Mutating a minibinder against a lipocalin-like protein

The target was a lipocalin-like domain-containing protein from Cytophagales.

Target sequence: MMKFNSKKTKLIILFLLYFINFSFFQKKELDSRIVGKWTNIFAKDVHGEIIKDDFYKKGYVDTFLKNGQLLIDPNFLRDDLKRNGIKEPLDYSLIPTFSWRTFNDQILEISGSGETQQIRYGFLGDTLLLGYSNGNTRYLIKRK

Starting binder sequence: SARKILIAFYEELKEEGESSETIMKKLEAFIAISGVGDYDEEKLEKIAERLAELSDEALEVYTSYADAIKAKLQ

Predicted structure:
């Protein structure tokens, strides 16, 4: 039993190690207008109706750093710990960070947790709009 | 260097008698955290140490965080 589990575990570890070695390094293009702290206002569906999702009116602040890192508001995870009744304090060193870049003045690419997602972006005045493939649009406003 | 620390982390978890399920969850969390950070070996070792100390309930919250963000960004 342990030998059988050990073989499956070693195979999975080899796949994971393989993915670590396949990082693609490219010159990053960073739209300086995105650099800063942003708060979600709401999301709208294709019909313009407000989507009351888990981020609606929560006030979470995400930070796009000029070095290409995206810092997700730790209060999101703290709220999850509280909702699950977990007494252990939030460990900031375990919060995943994401990376971001822009290209073609149209695409915001966010990478993290082994995934990469491409999001169309644009600005309406000072509001950042993120357009998703499902037709949803997320509206963000910059914080000082 | 992250590979060496990942392997050492696996061996430590195995010696501690962790279940195969818990070991895989902790290894996946380590890769998710270390794969996007620019960390030296000392910081990677601290991440592994902290992951080893988490309760299964706390680990589940940390491992679901990235999935929740991906779902939000869709």
């Amino acid at each position: 039993m342990m030998k059988f589990n050990s073989k499956k575990t070693k195979l999975i570890i080899l796949f994971l190690l393989y993915f670590i070695n396949f990082s693609f390094f490219q010159k990053k293009e960073l739209d300086s207008r995105i650099v800063g702290k942003w708060t979600n206002i709401f999301a709208k569906d294709v019909h313009g109706e407000i989507i009351k999702d888990d981020f609606y009116k929560k006030g979470y602040v995400d930070t796009f750093l000029k070095n290409g890192q995206l810092l997700i508001d730790p209060n999101f995870l703290r709220d999850d710990l509280k909702r699950n009744g977990i007494k252990e304090p939030l460990d900031y060193s375990l919060i995943p960070t994401f990376s971001w870049r822009t290209f073609n003045d149209q695409i915001l690419e966010i990478s993290g947790s082994g995934e990469t997602q491409q999001i169309r972006y644009g600005f309406l005045g000072d509001t950042l709009l993120l357009g998703y493939s499902n037709g949803n649009t997320r509206y963000l406003i910059k914080r000082k | 260097s992250a590979r060496k620390i990942l392997i050492a982390f696996y061996e430590e978890l195995k010696e501690e008698g962790e279940s195969s399920e818990t070991i895989m969850k902790k290894l996946e969390a380590f890769i998710a955290i270390s794969g996007v950070g620019d960390y030296d070996e000392e910081k990677l070792e601290k991440i592994a140490e902290r992951l080893a100390e988490l309760s299964d309930e706390a680990l589940e919250v940390y491992t679901s965080y990235a999935d929740a963000i991906k779902a939000k960004l869709q």

All structures and outcomes described here were computed, and none was measured in an experiment.

The first mutant was Arg50→Gln/Ala58→Leu. Arg50, in binder helix 3, formed a salt bridge with target Asp91 and lay against Leu94, while Ala58, in helix 4, only grazed target Ile86 and Glu88. With this pair, the predicted complex seemed far more loosely bound, and the starting design remained the current lead. The binder could not be placed reliably. Losing the salt bridge may have hurt, but so may the bulkier leucine.

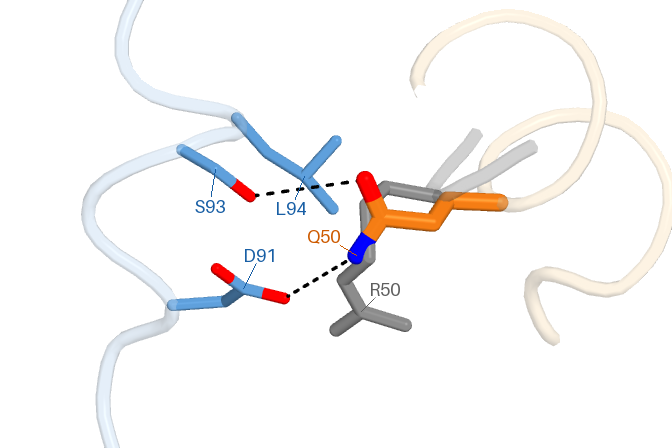
Arg50→Gln near target Asp91, Ser93 and Leu94, with the old side chain gray, the new one orange and target residues blue. The close-ups each come from a single predicted structure, whose polar contacts are dashed; the text counts only contacts that most of the models share.

Asp40→Glu lengthened an acidic side chain in a binder loop that had no consistent contact with the target. On this prediction, the mutation would make binding about the same, and it was not kept. Glutamate found no steady partner either, which probably explained the indifference.

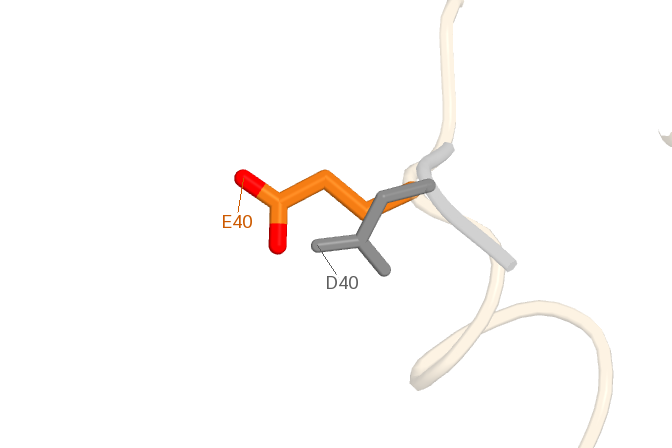
Asp40→Glu, with no target residue close enough to be drawn.

In Arg3→Lys/Met24→Glu, the original arginine in binder helix 1 touched target Leu17, and the methionine in helix 2 touched target Ile12. In terms of predicted binding, the pair was neither a gain nor a loss, and it was left behind. Both contacts survived, Glu24 added a salt bridge to target Lys8, and binder Ile33 reached target Pro96. The new ion pair may have done little more than repay the cost of taking its charges out of water.

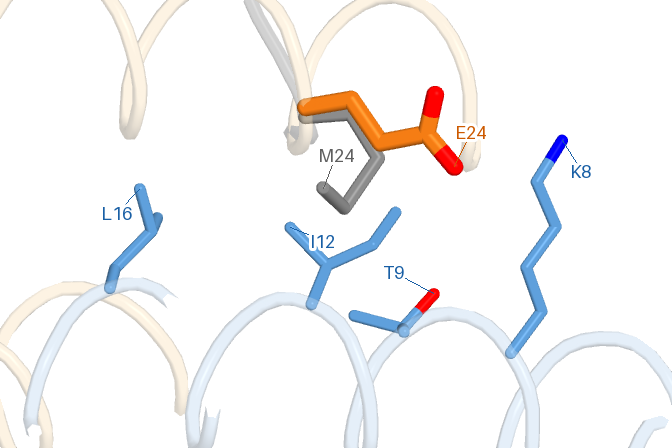
Met24→Glu beside target Lys8, Thr9, Ile12 and Leu16.

Ile69→Tyr altered a helix 4 residue nestled among target Ile72, Phe76 and Phe98. Following this mutation, modelled binding was essentially unaltered, so isoleucine stayed. The tyrosine exchanged target Phe98 for Phe55 and hydrogen-bonded to Asp62. Binder Lys72 switched its salt bridge from target Asp62 to Asp54, and binder Ala68 and Leu73 lost some packing, so gains and losses plausibly cancelled.

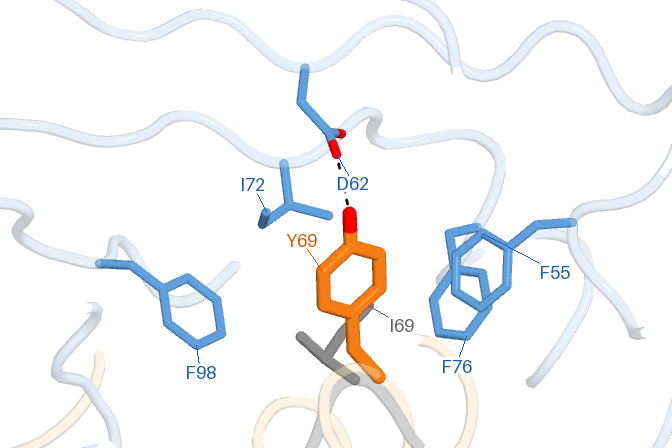
Ile69→Tyr among target Phe55, Asp62, Ile72, Phe76 and Phe98.

Ala66→Ser added a hydroxyl where binder helix 4 brushed target Phe98 and Ser113. With serine, the computed complex seemed about as tightly bound, and the current lead stood. The new residue merely skimmed target Ser113, apparently too marginal a contact to matter.

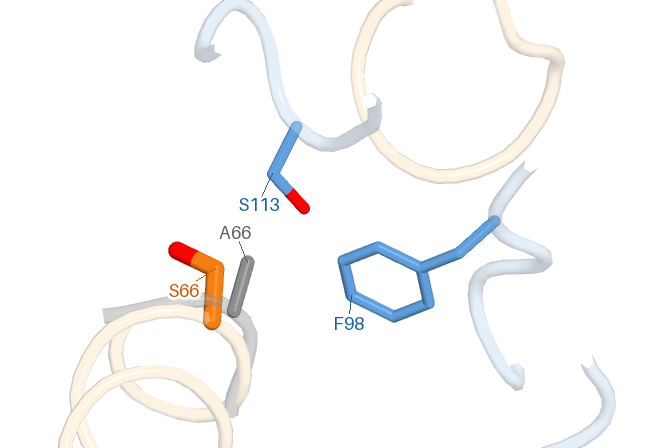
Ala66→Ser near target Phe98 and Ser113.

Ile31→Leu/Leu51→Trp changed two hydrophobic binder residues, the first resting on target Leu16 and Ile20 from helix 2, the second on target Leu94 from helix 3. On this prediction, the pair would make binding weaker, and it was dropped. No dependable arrangement of the complex emerged. Tryptophan may have been too large beside Leu94, although neither mutation was tested alone.

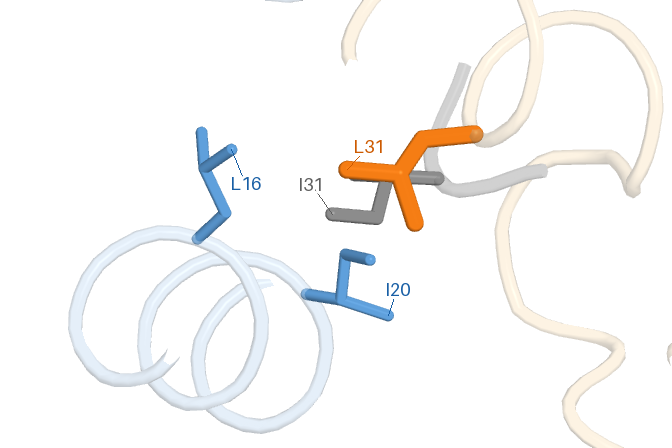
Ile31→Leu beside target Leu16 and Ile20.

Tyr62→Phe removed the hydroxyl from a helix 4 residue that lay against target Leu77, Leu90 and Leu94 and hydrogen-bonded to the Asp91 backbone. In terms of predicted binding, this was a step backward, and tyrosine was retained. The mutant's position on the target was uncertain. Since phenylalanine preserves the ring, the hydrogen bond was the likely loss: such a bond can fix a ring's orientation among otherwise greasy neighbours.

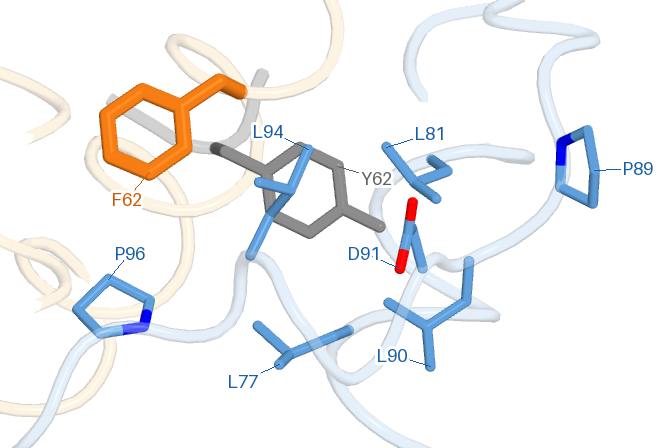
Tyr62→Phe with target residues including Leu77, Leu90, Asp91 and Leu94.

Ile31→Phe/Arg50→Met replaced the isoleucine touching target Leu16 and Ile20 and the arginine paired with target Asp91. Following these mutations, predicted binding was greatly reduced, and neither was kept. The model gave no trustworthy contacts. Methionine can mimic arginine's aliphatic stalk but not its charge, again suggesting a role for the salt bridge, though the phenylalanine could also have been responsible.

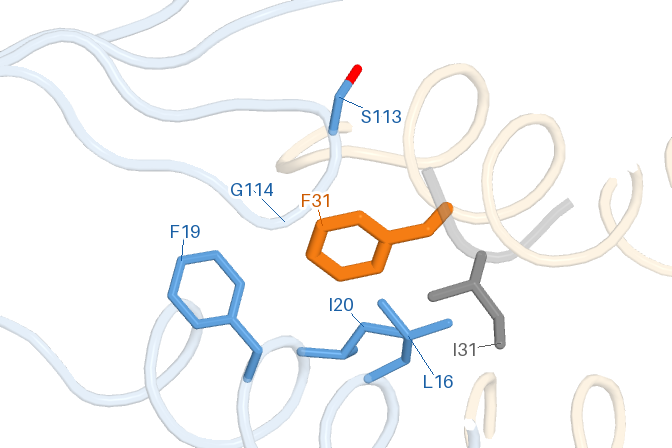
Ile31→Phe near target Leu16, Phe19, Ile20, Ser113 and Gly114.

Glu28→Met/Arg50→Ile exchanged that same arginine along with a helix 2 glutamate that scarcely reached target Leu16. With both changes, the modelled complex seemed more loosely bound, and the starting design stayed. Again the binder had no well-defined placement. Every mutant lacking Arg50 had fared poorly, consistent with a need for positive charge opposite target Asp91, but each carried a second mutation.

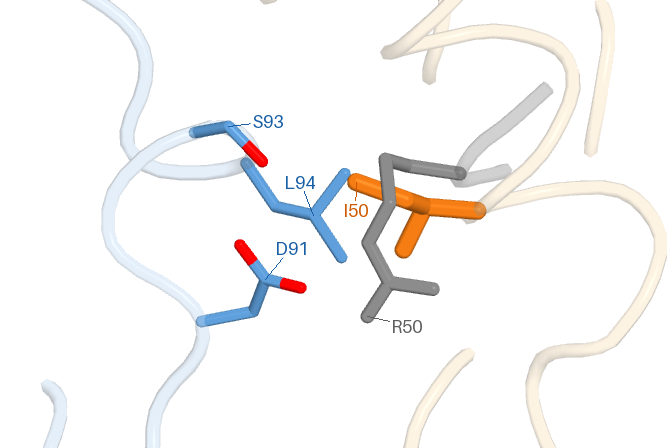
Arg50→Ile beside target Asp91, Ser93 and Leu94.

In Ala68→Lys/Gln74→Glu, the alanine in helix 4 had touched target Phe76, and the binder's terminal glutamine had made glancing contact with target Gln117, Tyr132, Asn134 and Asn136. On this prediction, the pair would make binding much stronger, and the mutant became the current lead. Lys68 kept the Phe76 contact and formed salt bridges with target Asp54 and Asp80, despite the nearby positive charge of Arg83. Glu74 hydrogen-bonded through its backbone to target Gln117. The binder also shifted: its Ser34 and Gly37 backbones bonded to target Ser113, which binder Ala32 left, and its Val36 moved from target Thr97 to Pro96. Lysine suits an aromatic ring flanked by acids, offering a hydrocarbon stalk and a charged tip, but its share of the gain could not be separated from that of Glu74.

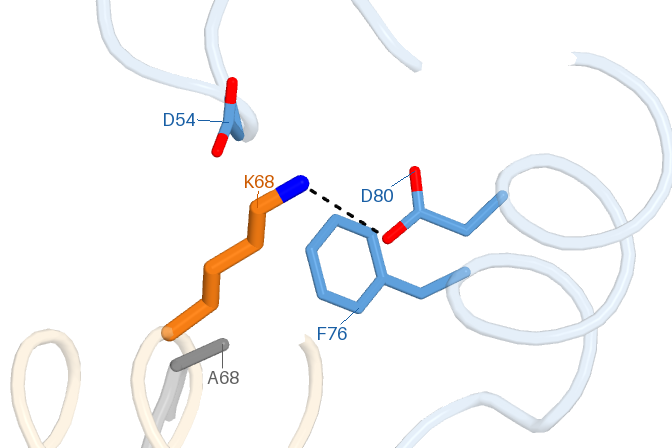
Ala68→Lys among target Asp54, Phe76 and Asp80.

Leu73→Asp, made on this new background, changed a residue at the end of helix 4 that leaned on target Phe98 and Ile110 and bonded through its backbone to Gln117. In terms of expected binding, it was a large step backward, and leucine stayed. The complex could not be modelled with confidence. A short, charged side chain was probably costly to bury against that hydrophobic patch.

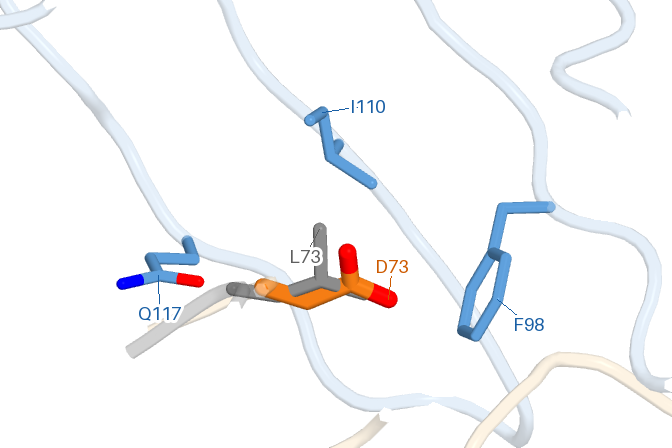
Leu73→Asp laid onto the earlier design's pose, near target Phe98, Ile110 and Gln117.

Ser55→Asn altered the binder loop before helix 4, where serine held target Glu88 by both backbone and side-chain hydrogen bonds. Following the mutation, computed binding was sharply reduced, and it was discarded. Asparagine hardly touched Glu88. Farther away, binder Ser34 and Gly37 lost their bonds to target Ser113, and binder Val36 left target Pro96. Serine's short reach seemed to help seat the whole binder.

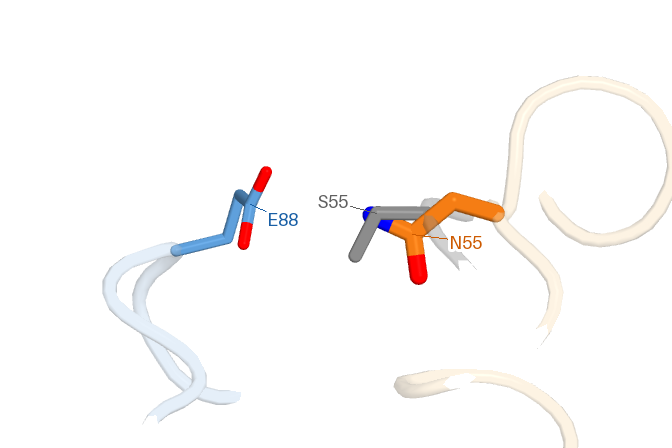
Ser55→Asn beside target Glu88.

Ala58→Val enlarged the helix 4 residue lying at the edge of target Ile86 and Glu88. With valine, the predicted complex seemed more loosely bound, so alanine remained. Valine did pack against Ile86, but the binder moved and gave up those same contacts with target Ser113 and Pro96. Extra bulk here probably levered it out of position, which would also fit the earlier mutant containing Leu58.

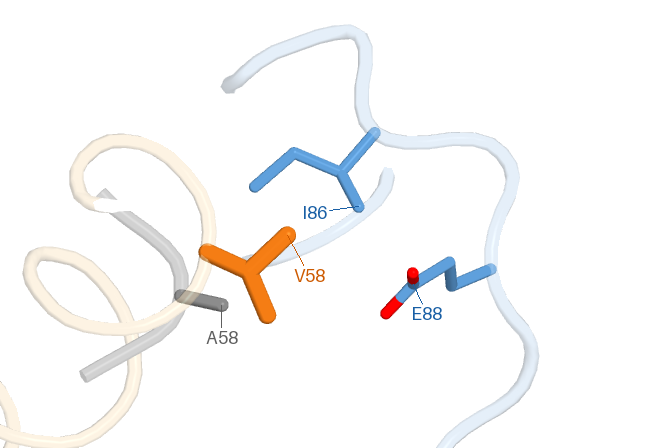
Ala58→Val near target Ile86 and Glu88, with the old binder laid onto the new pose.

Asp38→Asn neutralized a binder loop residue whose backbone was hydrogen-bonded to that of target Thr97. On this prediction, the mutation would make no real difference to binding, and it was not adopted. Asparagine kept that bond, touched target Phe98 and bonded to Ser99 and the Ser111 backbone. The added contacts did not explain the flat result; perhaps the shared main-chain bond mattered most.

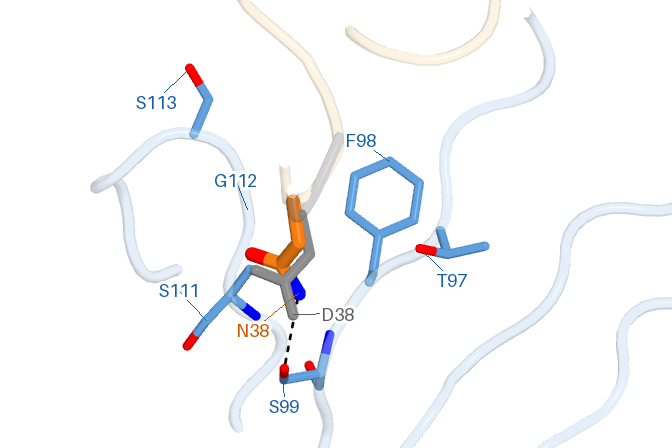
Asp38→Asn with target residues including Thr97, Phe98, Ser99 and Ser111.

Gly37→Ala added a methyl group in the same loop, where the glycine backbone hydrogen-bonded to target Ser113. In terms of modelled binding, it was a step back from the current lead, which was retained. The binder shifted, leaving alanine in only faint contact with target Thr97, and the backbone bonds from binder Ser34 and Asp38 disappeared too. The loop likely needed glycine's small size or conformational freedom to approach so closely.

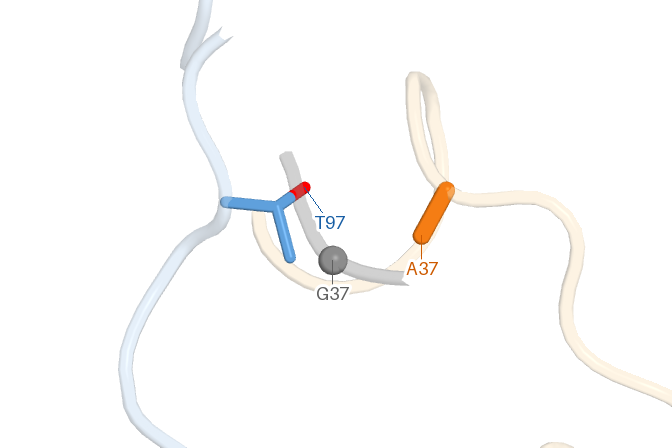
Gly37→Ala near target Thr97, with the old binder laid onto the new pose.

Tyr65→Ser removed a helix 4 ring that rested on target Phe76, Leu77 and Pro96. Following this mutation, predicted binding was enhanced, and the mutant became the current lead. Serine still touched Leu77 and gained a hydrogen bond to target Asp80. Binder Ile69 now reached target Ile72 and Pro96, and binder Lys72 met target Arg138, although binder Gly37 kept only its backbone-to-backbone bond with Ser113. The smaller, polar residue may have let the helix settle more snugly.

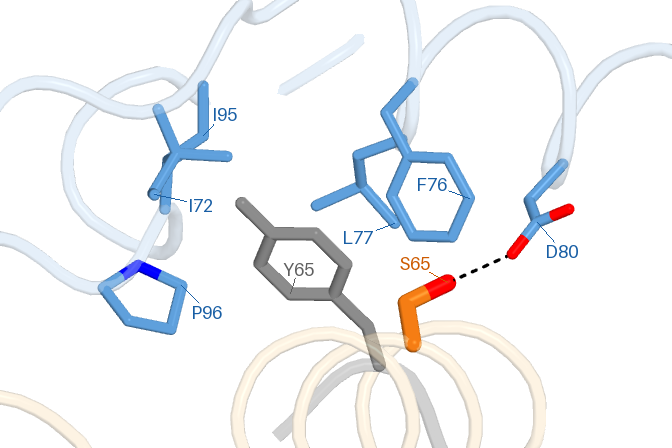
Tyr65→Ser among target Ile72, Phe76, Leu77, Asp80, Ile95 and Pro96.

The best design overall carried Tyr65→Ser/Ala68→Lys/Gln74→Glu. It had a confidently modelled interface and was predicted to bind far better than the starting design.

Final binder sequence: SARKILIAFYEELKEEGESSETIMKKLEAFIAISGVGDYDEEKLEKIAERLAELSDEALEVYTSSADKIKAKLE

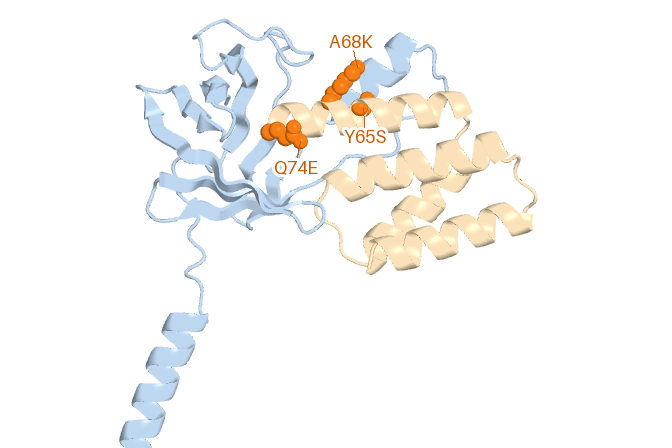
The final complex, with the target pale blue, the binder pale orange and the side chains that differ from the start as orange spheres.

Taken together, the predictions favored a binder whose helix 4 matched both the hydrophobic and the acidic parts of the site. Val61 and Tyr62 covered the target patch around Leu77 and Leu81, with the tyrosine hydroxyl bonded to the target backbone, while hydrophobic Ile69 and Leu73 met target Phe98. Small, polar Ser65 and positive Lys68 and Lys72 engaged target Asp80, Asp54 and Asp62, with Lys68 tested only alongside Glu74. Outside that helix, binder Ile33, Ile47 and Leu51 gathered around target Leu94, binder Arg50 paired with target Asp91, and the loops hydrogen-bonded to the target through compact Gly37 and Ser55.

The predictions disfavored the larger side chains tried at binder positions 37, 55 and 58, an acid at 73, loss of the Tyr62 hydroxyl and, less certainly, loss of the charge at 50. They gave little reason to pursue a new local contact for its own sake, especially at the expense of the backbone hydrogen bonds to target Ser113.